# Fitting a nanobody to a YcgL domain

The site on the YcgL domain-containing protein CODIS_04590 mixes nonpolar side chains with charged groups and exposed backbone. A binder must cover the nonpolar surface while offering new partners to the polar groups it deprives of water.

Target sequence: MTESGLPCWIYRSPRKDEMYLYITREDDFSCVPEALLQRFGNPVRVMEITLTEQRTLAREDIRLVMANLISQGFHLQMPPKMDVDLYLGD

Starting nanobody: QVQLVESGGGLVQAGGSLRLSCAASGRTSSIYIVGWFRQAPGKEREFVAAILWESDFRYYADSVKGRFTISRDNAKNTVYLQMNSLKPEDTAVYYCAARPKSSGRDYGGGFRYWGQGTQVTVSS

Backbone model:
Amino acid sequence: MTESGLPCWIYRSPRKDEMYLYITREDDFSCVPEALLQRFGNPVRVMEITLTEQRTLAREDIRLVMANLISQGFHLQMPPKMDVDLYLGD
Amino acid sequence: QVQLVESGGGLVQAGGSLRLSCAASGRTSSIYIVGWFRQAPGKEREFVAAILWESDFRYYADSVKGRFTISRDNAKNTVYLQMNSLKPEDTAVYYCAARPKSSGRDYGGGFRYWGQGTQVTVSS
């Protein structure tokens, strides 16, 4: 049985530990807002993975990741204890 | 650079089936993903299903999973949406959209090319 998947490239932030950015084409950040990239820093490639609905991700909901990648072209994984309230006013 | 034309909409009774077509023309080699979206009166446009242009990967919204099937005919540059077990809440204008391949500086991503839409009405 052959199952197609969604190609995905994962990058880590050099500025924020455990912050990851998922995109659908290698080195193509055209779908990522400029302000997000400025806060993320210069992305550091971590891995290439093919996503399917049956794959388990360590800290992310696979369906949410796939929906974001399909609808907007990227998914941002936040660190487990990031203080988001400090950034809401922007 | 890419033109999309939907067809196949119409009036159908609840429980029935309908197949929508989306014919792509122009620079079709630049397409990465083709998707179907729908918009009911007074509601936001919502995602329905998508298929990659060059593979068999398919993805469905929860509300249509198991009832709708997206497919592609490579010879005709056409994407289909087979809608089965239709419900009144599926009533909407259905849009075909394409997300192009991009590299580097093209900020603004997402689905750039859109068809004019086709009405689907599911009665009683």

All structures and binding effects here are computed estimates, untested by experiment. Numbering is sequential along each chain and follows no antibody scheme. Each candidate is compared with the parent sequence, the best design up to that point.

## 1. p.Tyr32Ser/p.Tyr59His/p.Lys101Tyr

This candidate scores far below the parent sequence. In the parent's binding loops, Tyr32 (CDR1) rests against target Thr24 and Arg25, Tyr59 (CDR2) against target Glu53, Met66 and Ala67, and Lys101 (CDR3) against target Arg25. The variant cannot be placed reliably, and no single mutation can be blamed.

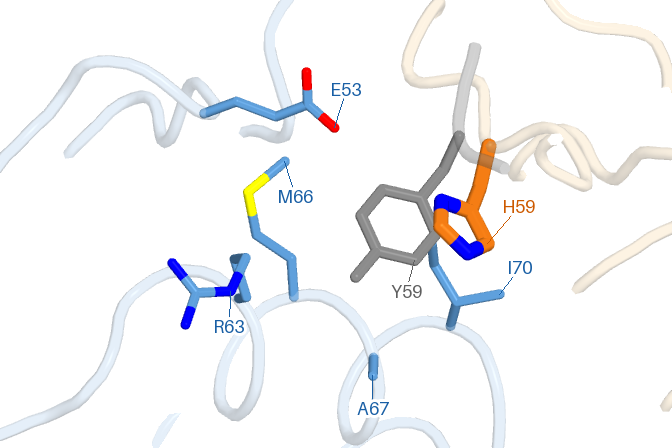
Binder p.Tyr59His is shown with the old side chain gray, the new one orange, and target Glu53, Arg63, Met66, Ala67 and Ile70 blue. Dashes in these pictures mark polar contacts in a single prediction; only those that persist from model to model count as bonds in the text.

## 2. p.Tyr32Leu/p.Asp56Ser/p.Tyr59Phe

The combination scores below the parent sequence. It removes the hydroxyls of binder Tyr32 and Tyr59, residues that hydrogen-bond to the target backbone at Thr24 and Arg63, respectively. Binder Asp56 only grazes target Ser4. The tyrosines are the likelier source of the loss, but the new contacts are uncertain.

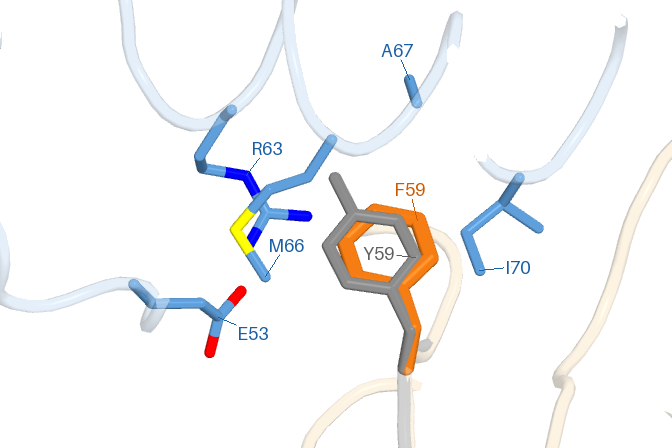
Binder p.Tyr59Phe is overlaid on the parent pose near target Arg63, Met66 and Ala67.

## 3. p.Tyr59Pro/p.Gly108Trp/p.Phe111Ile

These mutations score below the parent sequence. In CDR3, Gly108 and Phe111 only brush target Ser30 and Ile70, respectively. Proline removes the well-engaged ring of binder Tyr59 and restricts the backbone, a plausible cost, though no dependable complex emerges.

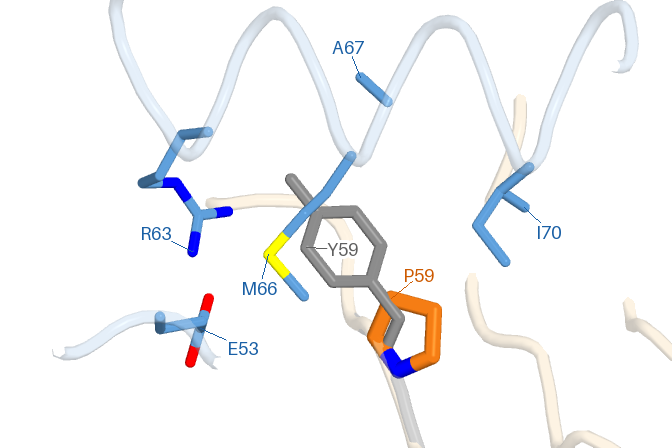
Binder p.Tyr59Pro is overlaid on the parent pose beside target Glu53, Met66 and Ala67.

## 4. p.Tyr59Arg

Alone, this mutation scores far below the parent sequence. Its binding geometry is unresolved, but arginine probably cannot reproduce the ring's fit against the target helix at Met66 and Ala67. Its charge may also repel target Arg63.

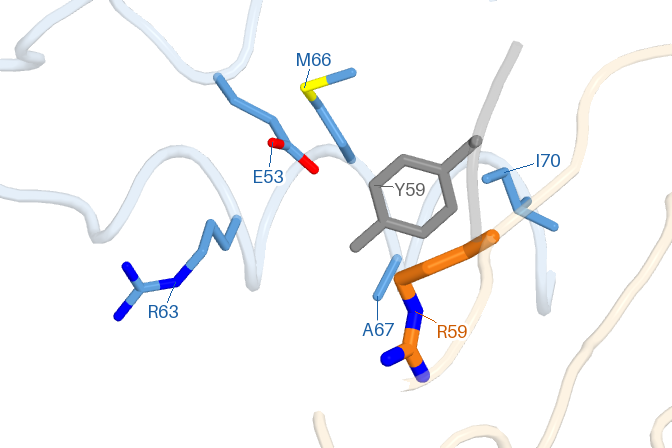
Binder p.Tyr59Arg appears with target Glu53, Arg63, Met66 and Ala67.

## 5. p.Arg99Ile

Isoleucine scores below the parent sequence. Arg99, in CDR3, hydrogen-bonds to target Thr24 and to the backbone of target Leu69 and Ile70, near the end of a helix. A hydrocarbon side chain cannot donate such bonds, which may explain the loss, although the variant's position is uncertain.

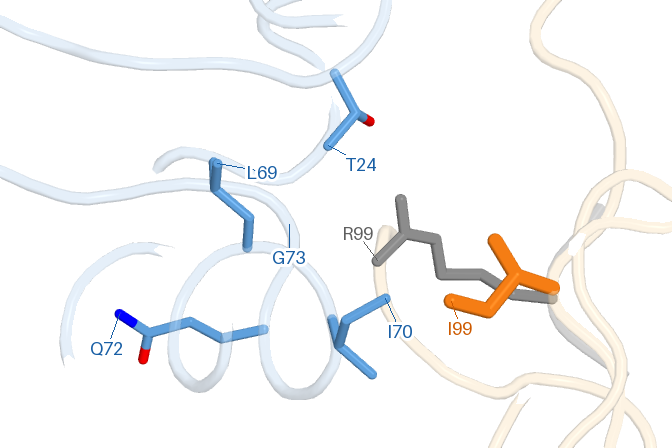
Binder p.Arg99Ile is overlaid on the parent pose near target Thr24, Leu69 and Ile70.

## 6. p.Arg99Gly

Glycine also scores below the parent sequence, again without a trustworthy placement. Since both a bulky replacement and a minimal one lose ground, missing hydrogen bonds are a likelier explanation than crowding.

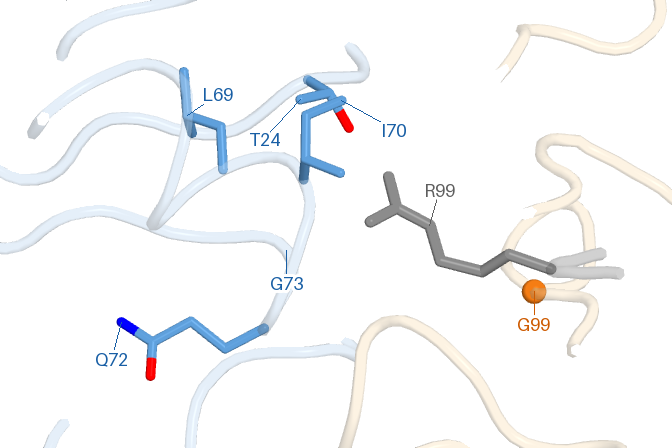
Binder p.Arg99Gly appears with target Thr24, Leu69 and Ile70.

## 7. p.Tyr32Phe

This candidate scores about level with the parent sequence, which is retained. Phenylalanine still lies against target Thr24 and Arg25 but loses the hydrogen bond to the Thr24 backbone. Elsewhere, binder Tyr59 gains contact with target Ile70, and binder Ser102 loses its bond to target Ser30. The hydroxyl appears dispensable here.

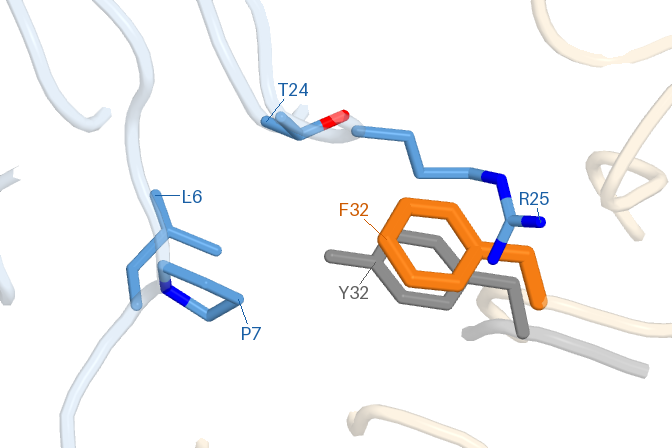
Binder p.Tyr32Phe appears with target Leu6, Pro7, Thr24 and Arg25.

## 8. p.Tyr59Gln/p.Arg99Tyr/p.Phe111Val

Together these score far below the parent sequence. The binder gives up the Tyr59 ring and Arg99 guanidinium, both engaged with the target helix, and shrinks the peripheral Phe111. The result agrees with the single mutations at 59 and 99, but the new contacts cannot be assigned.

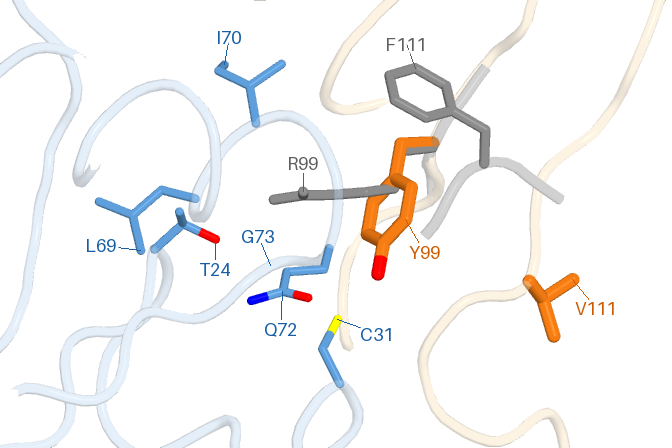
Binder p.Arg99Tyr/p.Phe111Val is overlaid on the parent pose near target Thr24, Cys31, Leu69 and Ile70.

## 9. p.Leu52Gln

Glutamine scores far below the parent sequence. Leu52, in CDR2, makes a nonpolar contact with target Leu6. No reliable arrangement is predicted for the variant, but burying an amide against leucine would presumably cost hydration without supplying a hydrogen-bond partner.

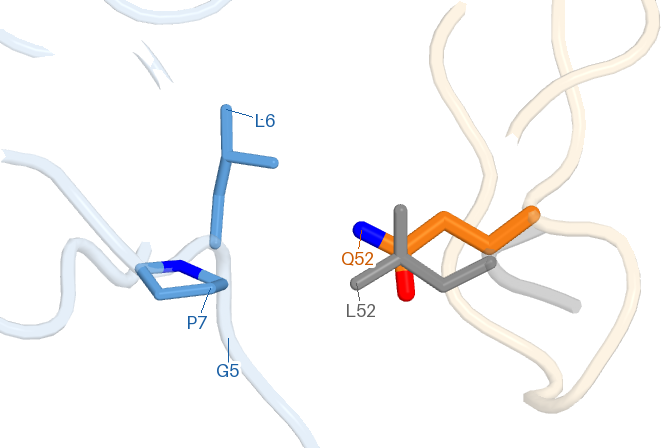
Binder p.Leu52Gln appears with target Gly5, Leu6 and Pro7.

## 10. p.Gly108Phe

The candidate scores roughly even with the parent sequence and is not kept. Binder position 108 trades a glancing contact with target Ser30 for one with Ser71. Binder Tyr59 reaches target Ile70 and the binder Lys101 backbone bonds to target Arg25, but hydrogen bonds to target Thr24, Asp28 and Ser30 disappear. Gains and losses may cancel.

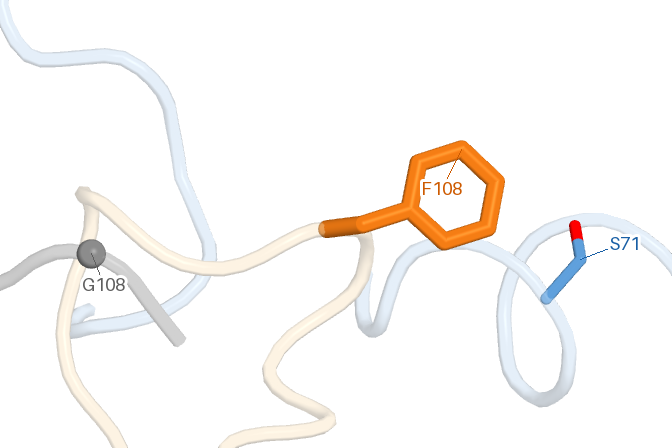
Binder p.Gly108Phe appears near target Ser71, with the parent overlaid on the new pose.

## 11. p.Ser103Ala

Alanine scores above the parent sequence and is carried forward. Ser103, in CDR3, has no stable target contact, whereas Ala103 sits against target Cys31 and bonds through its backbone to target Ser30. A better seated loop may outweigh the accompanying losses: binder Tyr32 gives up its bond to target Thr24 and its contact with Arg25, and framework Phe47 leaves target Ile70.

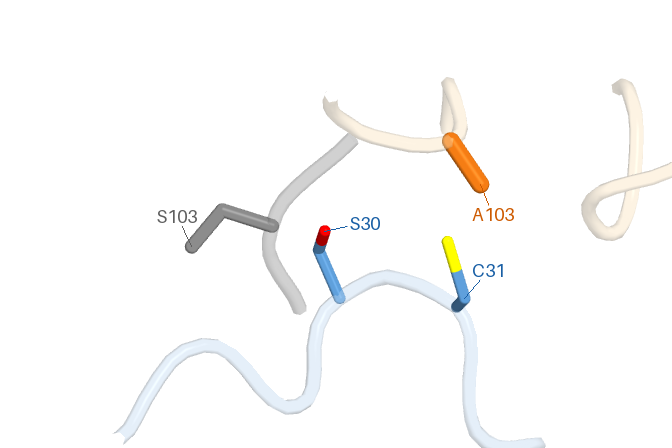
Binder p.Ser103Ala appears near target Ser30 and Cys31, with the parent overlaid on the new pose.

## 12. p.Asp56Glu/p.Phe57Ala/p.Gly110Arg

This set scores far below the parent sequence. Phe57, in CDR2, spans target Ser4, Gly5, Leu6, Met66 and Ile70, while binder Asp56 and Gly110 make only marginal contact. Losing the ring is the likeliest cause, though it is not isolated and the variant's geometry is uncertain.

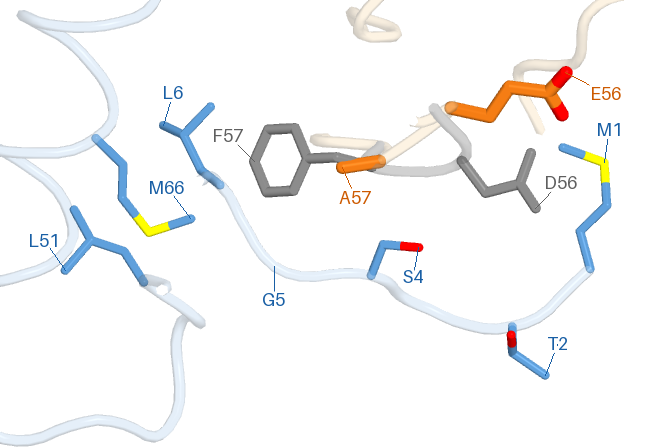
Binder p.Asp56Glu/p.Phe57Ala is overlaid on the parent pose near target Ser4, Gly5, Leu6 and Met66.

## 13. p.Ser102Gly/p.Asp106Thr/p.Phe111Tyr

This set scores above the parent sequence and replaces it. Binder Phe111 lies against target Ile70 and Ser71; tyrosine keeps the Ser71 contact and hydrogen-bonds to the Ile70 backbone. Binder Gly102 bonds to target Asp28 through its backbone, replacing serine's bond, and binder Thr106 skims target Ser30, where aspartate has no steady partner.

Binder Tyr32 and Phe47 also recover their lost contacts, while Tyr59 loses some contact with target Arg63. Credit belongs to the three mutations jointly.

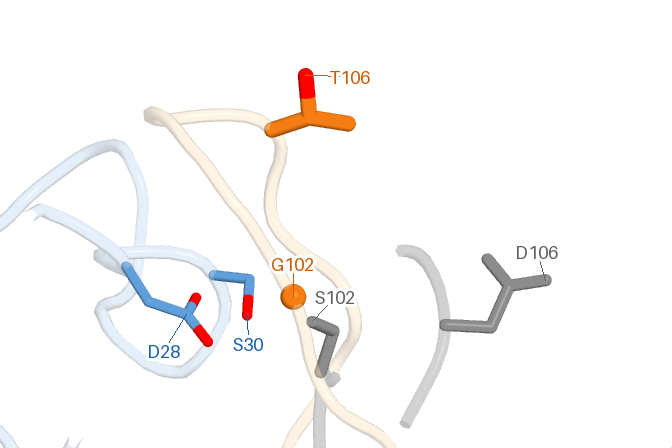
Binder p.Ser102Gly/p.Asp106Thr appears with target Asp28 and Ser30.

## 14. p.Lys101Leu/p.Gly104Tyr/p.Tyr111His

The candidate scores far below the parent sequence. Binder Gly104 forms backbone-to-backbone hydrogen bonds with target Asp27 and Phe29, a close approach that a side chain could obstruct. The contacts of binder Lys101 and Tyr111 are also at risk, and no credible complex is available to distinguish these effects.

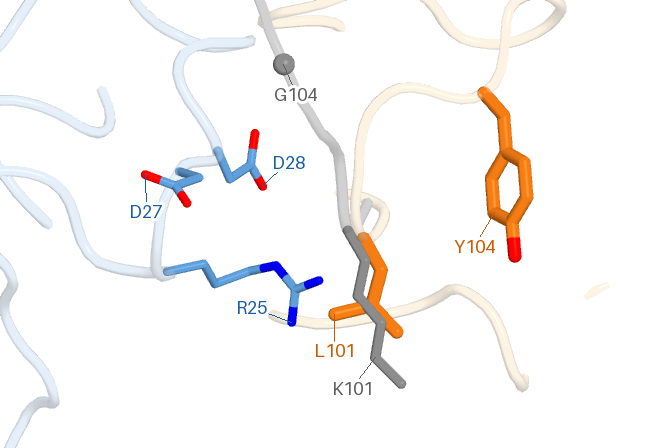
Binder p.Lys101Leu/p.Gly104Tyr is overlaid on the parent pose near target Arg25, Asp27 and Asp28.

## 15. p.Tyr32Thr/p.Lys101Glu/p.Thr106Gly

These mutations score far below the parent sequence. Binder Glu101 adds a salt bridge to the existing contact with target Arg25. However, binder Thr32 keeps only Arg25 of tyrosine's target partners, binder Arg99 loses target Thr24 and Cys31, and binder Gly106 makes no steady contact. The salt bridge and gains elsewhere apparently cannot make up for the losses.

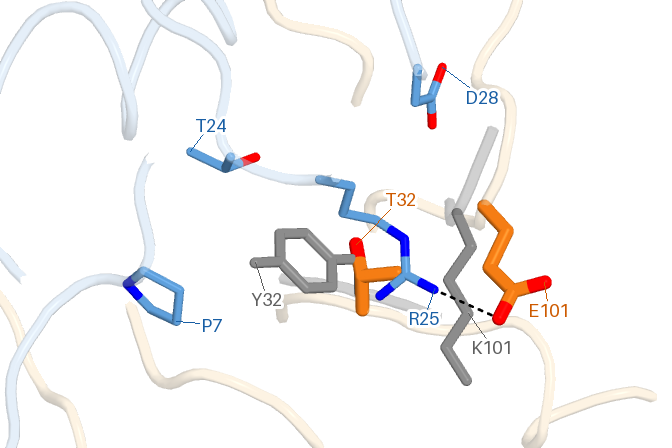
Binder p.Tyr32Thr/p.Lys101Glu appears with target Thr24, Arg25 and Asp28.

## 16. p.Tyr59Leu/p.Gly104Asp/p.Tyr111Trp

The combination scores far below the parent sequence. It replaces two binder tyrosines that bond to the target helix backbone and introduces negative charge near target Asp27 and Asp28. Any of these changes could be costly, but the resulting contacts remain unresolved.

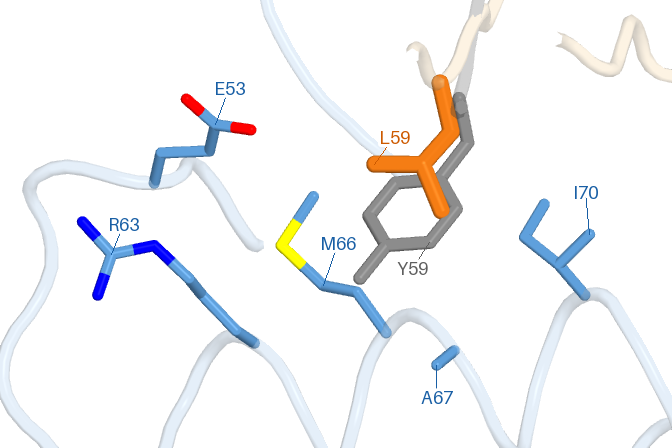
Binder p.Tyr59Leu appears with target Arg63, Met66, Ala67 and Ile70.

## 17. p.Gly110Val

Valine scores above the parent sequence and is kept. Gly110, in CDR3, scarcely reaches target Cys31, whereas Val110 nestles against target Cys31 and Gln72. Its compact, branched side chain probably fills space between the target's loop and helix.

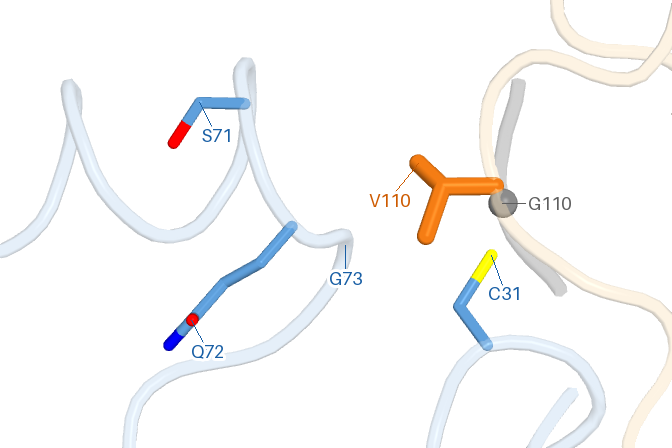
Binder p.Gly110Val appears with target Cys31, Ser71, Gln72 and Gly73.

## The resulting design

The best design carries p.Ser102Gly/p.Ser103Ala/p.Asp106Thr/p.Gly110Val/p.Phe111Tyr, all in CDR3. It scores far above the starting nanobody, and its interface is predicted with confidence.

Final sequence: QVQLVESGGGLVQAGGSLRLSCAASGRTSSIYIVGWFRQAPGKEREFVAAILWESDFRYYADSVKGRFTISRDNAKNTVYLQMNSLKPEDTAVYYCAARPKGAGRTYGGVYRYWGQGTQVTVSS

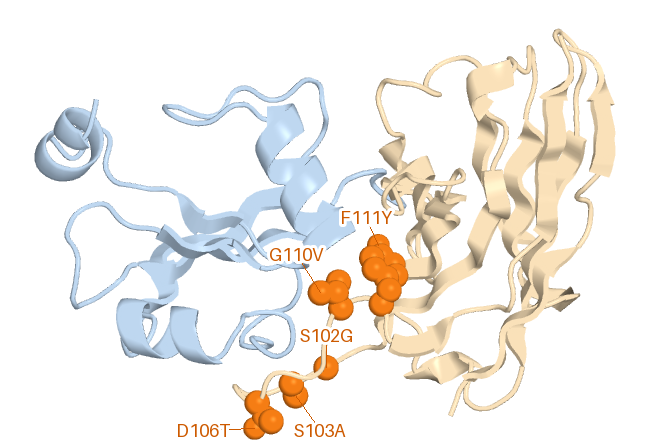
The final complex shows the target in pale blue and the binder in pale orange, with side chains that differ from the start as orange spheres.

## What this target wants from a binder

The predictions favor nonpolar and aromatic CDR2 side chains over target Leu6, Met66, Ala67 and Ile70, supplied by binder Leu52, Phe57 and Tyr59. They also favor binder Arg99 as a hydrogen-bond donor to target Thr24 and the helix backbone. At binder position 32, tyrosine and phenylalanine serve about equally. Framework Phe47 meets target Ile70, and framework Asp62 and Lys65 form salt bridges with target Arg63 and Glu53, respectively, though no mutation tests these roles.

Along the target loop from Asp27 to Cys31, the favored binder has small residues, Gly102, Ala103 and Gly104, that bond through their backbone. Binder Val110 adds a compact nonpolar contact, and Tyr111 a bond to the target helix. Among the retained mutations, only Ala103 and Val110 show a predicted benefit individually.

The predictions argue against glutamine at binder position 52, arginine at 59, and residues lacking a side-chain donor at 99. Evidence from combined mutations also cautions against other replacements of binder Tyr59, truncating Phe57, enlarging Gly104, or trading established contacts for a new salt bridge.